User: This site on an Actinomycetes acylphosphatase is largely exposed beta strand, with greasy side chains set among charged ones. How does a nanobody cover the former without stranding polar groups away from water?

Target: MSTQVRALIWVEGTVQGVGYRWWVTQHAERLGLVGHARNLSDGRVEIEAQGGSEAVQELIDMVTERRPRARRPGYTTGFLVEHHPPRPRAAGFHPW

Starting nanobody: QVQLVESGGGLVQAGGSLRLSCAASGRTVTFPSNGWFRQAPGKEREFVAAIRWNGDSTYYADSVKGRFTISRDNAKNTVYLQMNSLKPEDTAVYYCAAAWSLDPSSNPARYSYWGQGTQVTVSS

Co-folded model of the target and the binder:
């Protein structure tokens, strides 16, 4: 059984209004992750991803790589990843 | 708030070595870029080294090239500065810094997170 982990990720750049949240949601769902992707009022996107450690790391890699193999909408200039204990909740992945 | 904490400073003879470490206190945080800066008394803070999160890009001030190595241990979420062949001119307070930008920079204004510093003293 894989270890459950949770990450919060904030992404800067041209990431709102370009399909970015839907792209994140699509890949999080494919990876079996729970959490959300949310546009923030300052132009960033907030991502919460919880699931198996390999799946969470894969999503982290997809959103933090300079040139991801999956075509990522917009243009990312910066990020921050924060690691948290998992929450005991069952929820889908939400493009809020 | 994220607080960076340096460790590993101290007193060392010229020609000696030290390894500095930098980690975020409390919650584990990954920054896309990290840097080391230093400040001697009466001088402006100067760039030493910078590294991209995945280790594929490193940058050094000319005065430390070949003697200092910046590195990162992703498992420990810790940034290191290995300082070899130390000279009295390397005496300074060393600061670690972190930024949101994907590209490391020699410009201290590009860094949003700073440690409180660790003293390195190199005696003759």
């Amino acid at each position: 059984m894989s270890t459950q982990v949770r990450a919060l990720i904030w992404v800067e750049g041209t990431v709102q209004g370009v399909g970015y949240r839907w792209w994140v949601t699509q890949h999080a769902e494919r990876l079996g992750l729970v959490g959300h992707a949310r546009n923030l009022s300052d132009g960033r996107v907030e991502i919460e991803a919880q699931g198996g450690s390999e799946a969470v790391q894969e999503l982290i890699d997809m959103v933090t790589e300079r040139r991801p193999r999956a075509r990522r909408p917009g243009y990312t200039t910066g990020f921050l990843v924060e690691h948290h204990p998992p929450r005991p909740r069952a929820a889908g992945f939400h493009p809020w | 708030q994220v607080q960076l904490v340096e460790s590993g400073g101290g007193l060392v003879q010229a020609g000696g070595s030290l390894r500095l470490s930098c980690a975020a206190s409390g919650r584990t945080v990954t920054f896309p870029s990290n840097g080391w800066f230093r400040q001697a008394p009466g001088k402006e803070r100067e760039f030493v080294a910078a590294i991209r999160w995945n280790g594929d890009s490193t940058y050094y001030a000319d005065s430390v090239k070949g003697r200092f190595t910046i590195s990162r241990d992703n498992a420990k979420n810790t940034v290191y500065l290995q300082m070899n062949s130390l000279k009295p001119e390397d005496t300074a307070v060393y600061y670690c810094a972190a930024a949101w930008s994907l590209d490391p920079s020699s410009n201290p204004a590009r860094y949003s997170y700073w440690g409180q510093g660790t003293q390195v003293t190199v005696s003759s």

Advisor: The starting model pairs CDR1 and CDR3 with the target's backbone and lays side chains over target Phe79 and Leu80. All structures and outcomes here are computed, not measured. Numbering runs sequentially along each chain rather than by an antibody scheme. Each step is compared with the parent, the best design so far.

User: Binder Trp100, in CDR3, touches target Trp10, Glu12, Arg44, Phe79 and Leu80, and shares a backbone hydrogen bond with Phe79. Will W100F engage the target more strongly?

Advisor: No, far less strongly, by prediction. The variant finds no reliable pose, perhaps because the smaller ring cannot span that patch.

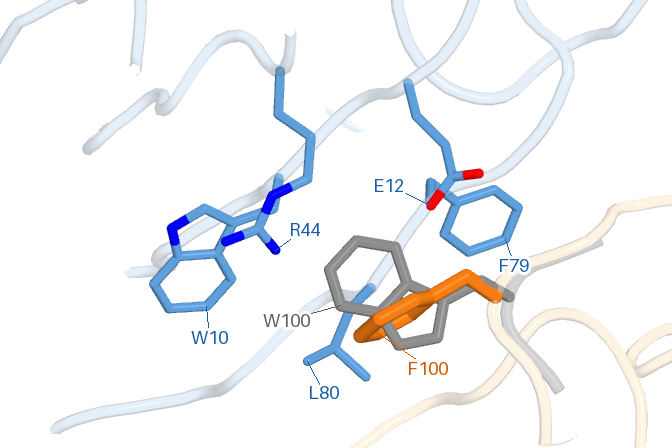
W100F beside target Trp10, Glu12 and Phe79, with the old side chain gray, the new orange and target residues blue. In every panel, a dashed line is a polar contact in that particular model; a bond that most other predictions lack is treated as absent in the text.

User: Binder Pro32 touches target Phe79, binder Leu102 lies along target Thr76 to Phe79, and binder Asp103 forms a salt bridge with target Arg66. Would P32F/L102Y/D103V mature affinity?

Advisor: No, predicted affinity erodes sharply, and the docking is uncertain. Crowding by the new rings or loss of the charge could be responsible.

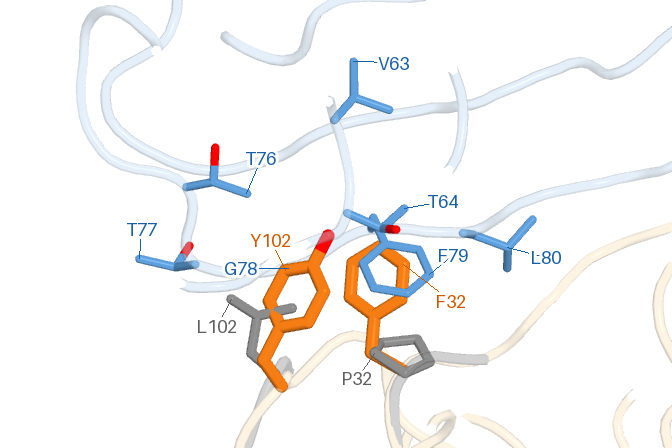
L102Y and P32F, laid onto the parent's pose, near target Thr64, Thr77 and Phe79.

User: Binder Thr30 pairs backbones with target Val81, binder Trp53 touches target Phe79, and binder Leu102 pairs backbones with target Thr77. Does T30I/W53Y/L102I help or hurt?

Advisor: It helps predicted binding and becomes the parent. Binder Ile30 adds packing against target Val81, binder Tyr53 reaches target Thr64 as well as Phe79, and binder Ile102 touches target Arg66, Thr77 and Phe79. Both backbone bonds survive. Isoleucine suits strands and nonpolar neighbours, but no single mutation can be credited.

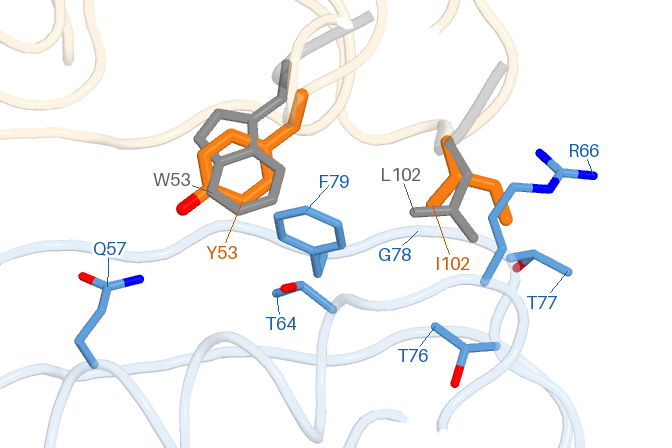
L102I and W53Y near target Thr64, Arg66, Thr77 and Phe79.

User: Binder Arg27 hydrogen-bonds to target His84, binder Val29 touches target Leu80 and Glu82, and binder Ser101 grazes target Thr77 and Gly78. Where does R27E/V29I/S101H stand?

Advisor: Far behind the parent in predicted binding, with no dependable placement. Repulsion between the new glutamate and target Glu82 is one possible cause.

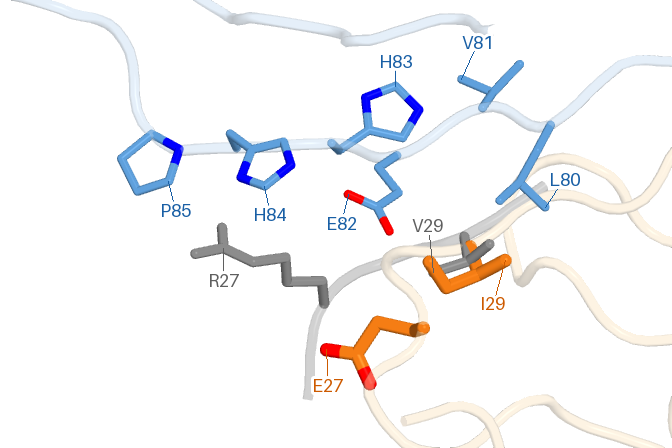
V29I and R27E near target Leu80, Glu82 and His84.

User: Binder Thr28, in CDR1, rests against target His83 and bonds to its backbone. Does T28N hold the target more firmly?

Advisor: No, much less firmly in the model. The asparagine still touches target His83, but the backbone bond disappears. Beta-branched threonine probably favors the extended shape that pairing requires.

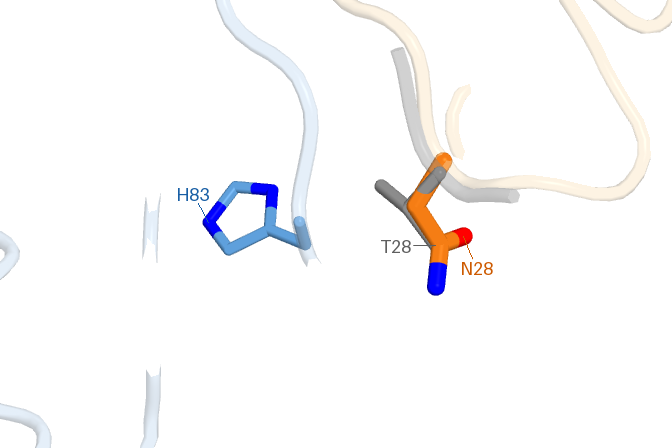
T28N beside target His83.

User: Binder Trp100 keeps its original contacts in this parent. Will W100F strengthen engagement here?

Advisor: No, it is predicted to weaken it. Phenylalanine keeps the backbone bond to target Phe79 but packs only against target Leu80, suggesting that reach toward the neighbouring strands matters.

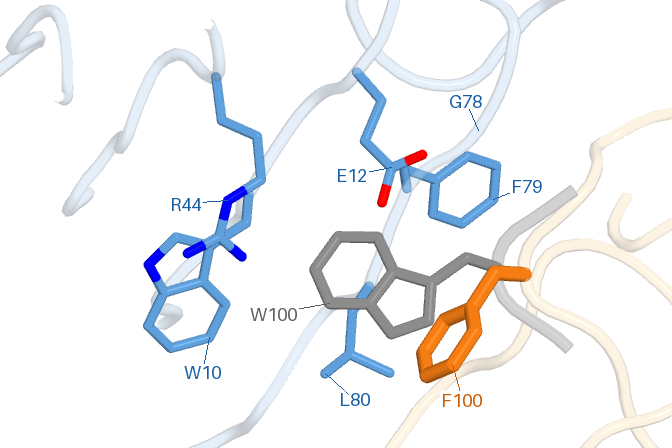
W100F among target Trp10, Glu12, Arg44 and Leu80.

User: Binder Arg27, Thr28 and Phe31 meet target His84, His83 and Leu80, respectively. Is R27K/T28S/F31S affinity-maturing?

Advisor: No, computed affinity falls steeply, and no trustworthy complex emerges. Losing threonine's branch or phenylalanine's nonpolar surface could each loosen CDR1.

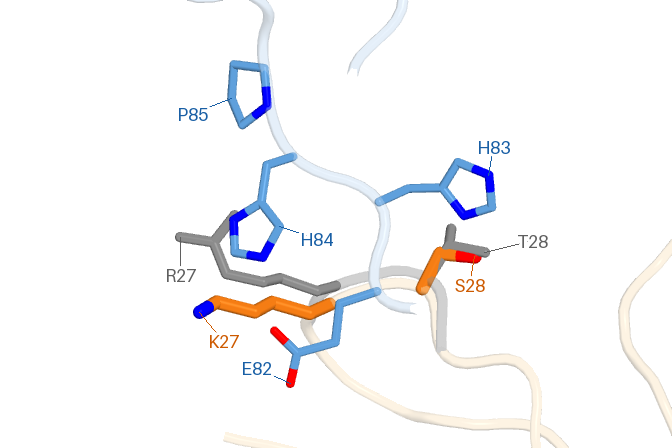
T28S and R27K near target Glu82, His83 and His84.

User: Binder Arg27 bonds to target His84, binder Trp100 covers the patch around target Trp10, and binder Tyr113 now just brushes target Leu80. Does R27Q/W100K/Y113V help or hurt?

Advisor: It hurts predicted binding badly. Binder Gln27 and Val113 make no lasting contact, binder Lys100 keeps only the backbone bond, and binder Thr28 stops packing against target His83. Lysine's charged tip probably suits the partly nonpolar patch poorly, though its effect is not isolated.

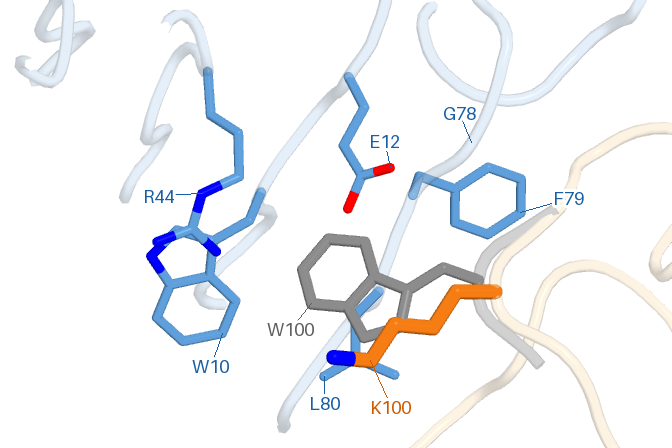
W100K among target Trp10, Glu12, Arg44 and Phe79.

User: Where does R27I alone stand, given binder Arg27's hydrogen bond to target His84?

Advisor: About level in predicted binding, so the parent stays. Isoleucine lies against target Glu82 and His84, and that packing may offset the lost bond.

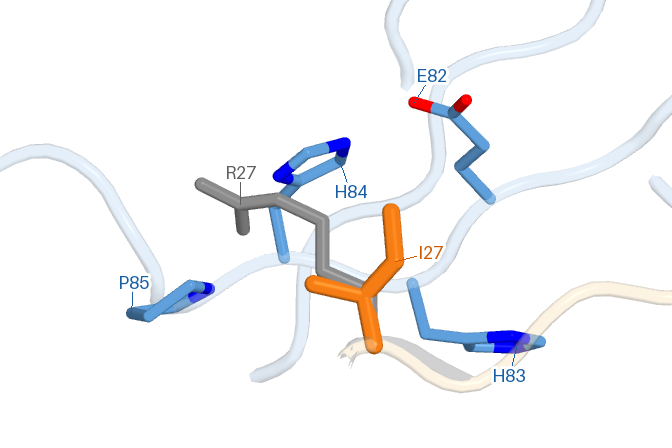
R27I beside target Glu82 and His84.

User: In CDR3, Ser101 skims target Thr77 and Gly78, binder Ile102 touches target Arg66, Thr77 and Phe79, and binder Asp103 pairs with that arginine. Does S101R/I102G/D103G grip more firmly?

Advisor: No, the expected grip is far weaker, and the pose is unresolved. Two glycines remove side-chain contacts and may make the loop too flexible, while target Arg66 could repel the added arginine.

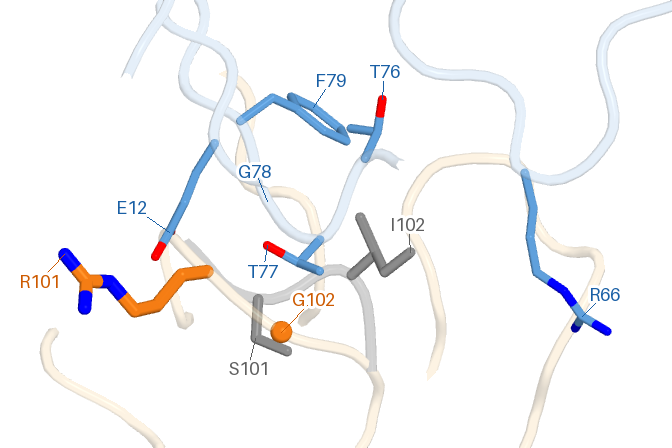
I102G and S101R near target Arg66, Thr77 and Phe79.

User: Binder Pro32, in CDR1, sits against target Phe79. Will P32A engage more strongly?

Advisor: Yes, more strongly by prediction, and it becomes the parent. Alanine touches the same residue, so its contacts do not explain the gain. Removing proline's ring may let the backbone settle better.

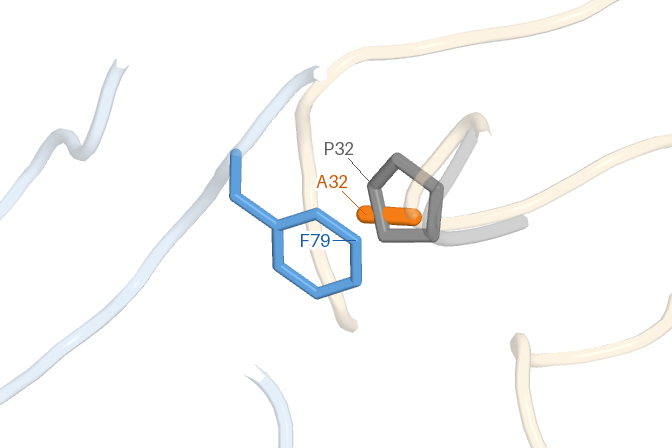
P32A beside target Phe79.

User: Binder Arg52 sits against the like-charged target Arg66, binder Asn54 grazes target Thr64 and Glu65, and binder Ile102 touches target Thr77 and Phe79. Would R52E/N54F/I102N mature affinity?

Advisor: No, it erodes predicted affinity. Binder Glu52 gains a salt bridge to target Arg66, and binder Phe54 packs against target Thr64 and Glu65. Binder Asn102 hydrogen-bonds to the backbone of target Thr76 and Thr77 but leaves Phe79. The new polar bonds may not repay the cost of shedding water and losing nonpolar contact.

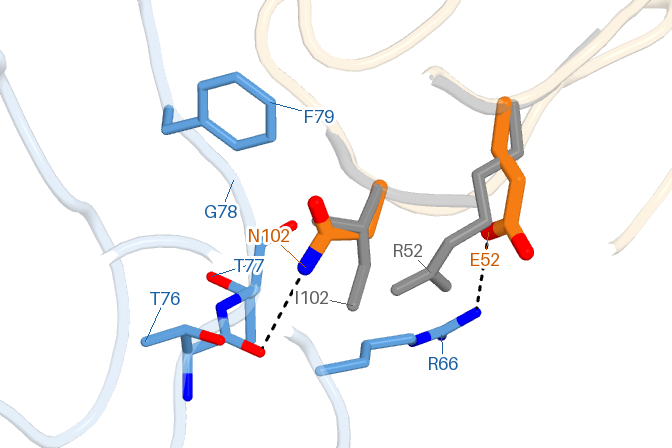
I102N and R52E near target Arg66, Thr76, Thr77 and Phe79.

User: Binder Arg27 now bonds to target His83 and His84, while binder Phe31 and Ala32 touch target Leu80 and Phe79, respectively. Does R27Y/F31W/A32Q help or hurt?

Advisor: It greatly hurts modelled binding, leaving no credible pose. The added bulk may keep CDR1 from lying close to the strand.

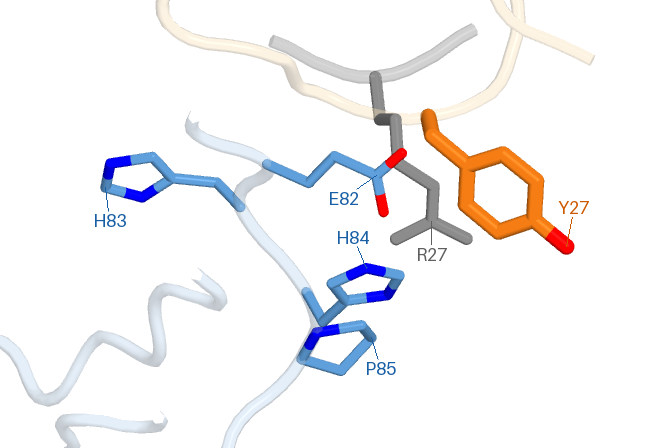
R27Y near target Glu82, His83 and His84.

User: Binder Ala32 meets target Phe79, binder Arg52 meets target Arg66, and binder Asn54 scarcely reaches target Thr64 and Glu65. Where does A32Y/R52Q/N54Y stand?

Advisor: Far behind the parent in predicted binding, without a settled arrangement. Every large replacement at binder position 32 fares poorly, hinting at limited room, but each comes with other mutations.

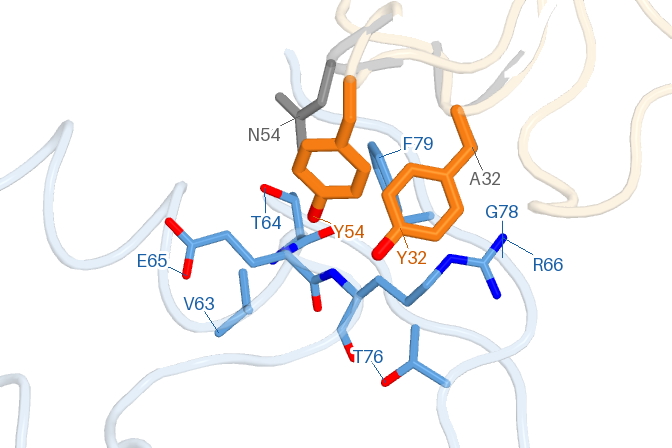
N54Y and A32Y, laid onto the parent's pose, near target Thr64, Glu65 and Phe79.

User: Binder Trp100 still spans target Trp10, Glu12, Arg44, Phe79 and Leu80. Does W100M hold on more firmly?

Advisor: No, about as firmly in the prediction, so tryptophan stays. Methionine keeps the backbone bond and all those partners except Arg44, while binder Tyr113 loses its packing against target Leu80. A long, flexible, uncharged chain apparently reaches where phenylalanine does not.

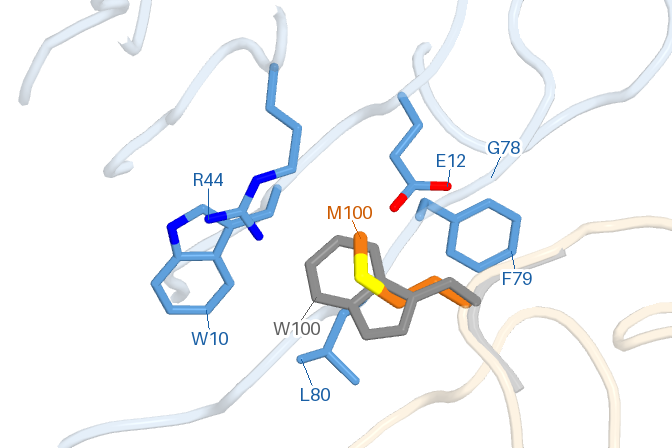
W100M among target Trp10, Glu12, Phe79 and Leu80.

User: Binder Asp103 has only a glancing contact with target Arg66 in this parent. Will D103Y strengthen engagement?

Advisor: No, predicted strength is about the same, and the parent stays. The tyrosine hydrogen-bonds to target Tyr75, plausibly trading one marginal contact for another.

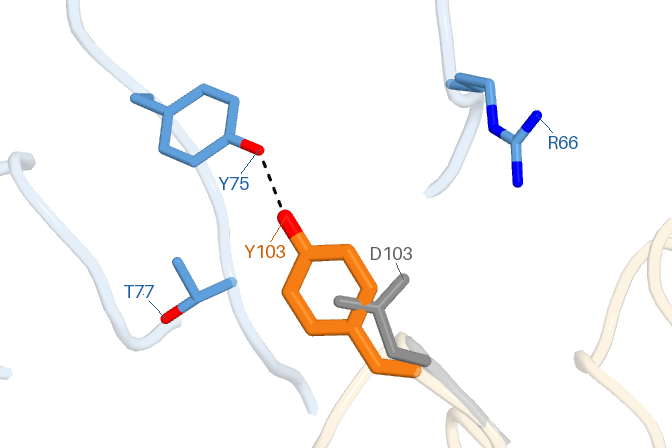
D103Y near target Arg66, Tyr75 and Thr77.

User: Binder Ile102 touches target Thr77 and Phe79. Would the reversion I102L mature affinity?

Advisor: No, computed affinity stays flat, so isoleucine remains. Leucine additionally touches target Arg66, Thr76 and Gly78, binder Arg27 gains packing against target His83, and binder Tyr53 bonds to the backbone of target Thr64. Either isomer seems sufficient, suggesting that the earlier triple mutation owes more to T30I or W53Y.

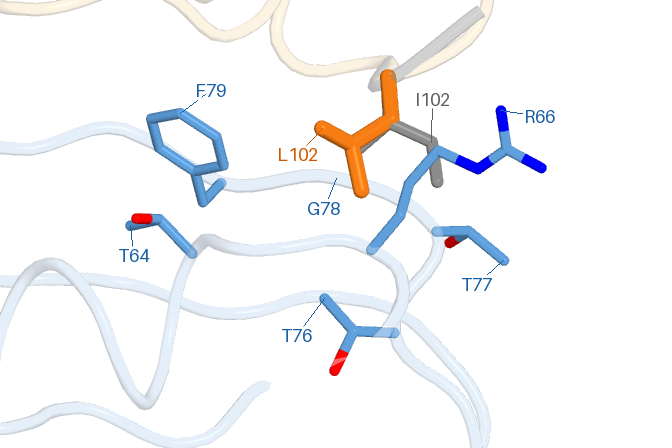
I102L near target Arg66, Thr77 and Phe79.

User: Which design is best overall?

Advisor: The one carrying T30I/P32A/W53Y/L102I, which is predicted to bind far better than the start and has a confidently modelled interface.

Its sequence: QVQLVESGGGLVQAGGSLRLSCAASGRTVIFASNGWFRQAPGKEREFVAAIRYNGDSTYYADSVKGRFTISRDNAKNTVYLQMNSLKPEDTAVYYCAAAWSIDPSSNPARYSYWGQGTQVTVSS

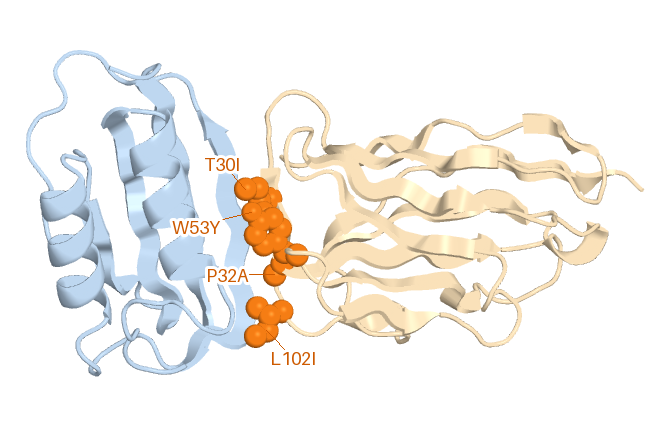
The whole final complex, with the target pale blue, the binder pale orange and side chains that differ from the start as orange spheres.

User: What does this target want from a binder?

Advisor: The predictions favor backbone pairing from binder positions 28, 30, 100 and 102 to target His83, Val81, Phe79 and Thr77, respectively, with nonpolar cover over target Phe79 and Leu80.

On the binder, they favor threonine at 28, a small alanine at 32, far-reaching tryptophan or methionine at 100, and isoleucine or leucine at 102. Ile30 and Tyr53 are supported only jointly, while Val29 and Phe31 cover target Leu80 but are never varied alone. Binder positions 27 and 103 tolerate isoleucine and tyrosine, respectively.

They disfavor asparagine at 28 and phenylalanine at 100. Less certainly, because the mutations come in groups, they disfavor bulk at 32, charge at 100, and glycine or polar side chains at 102. Extra contacts, even a salt bridge, do not guarantee better predicted binding.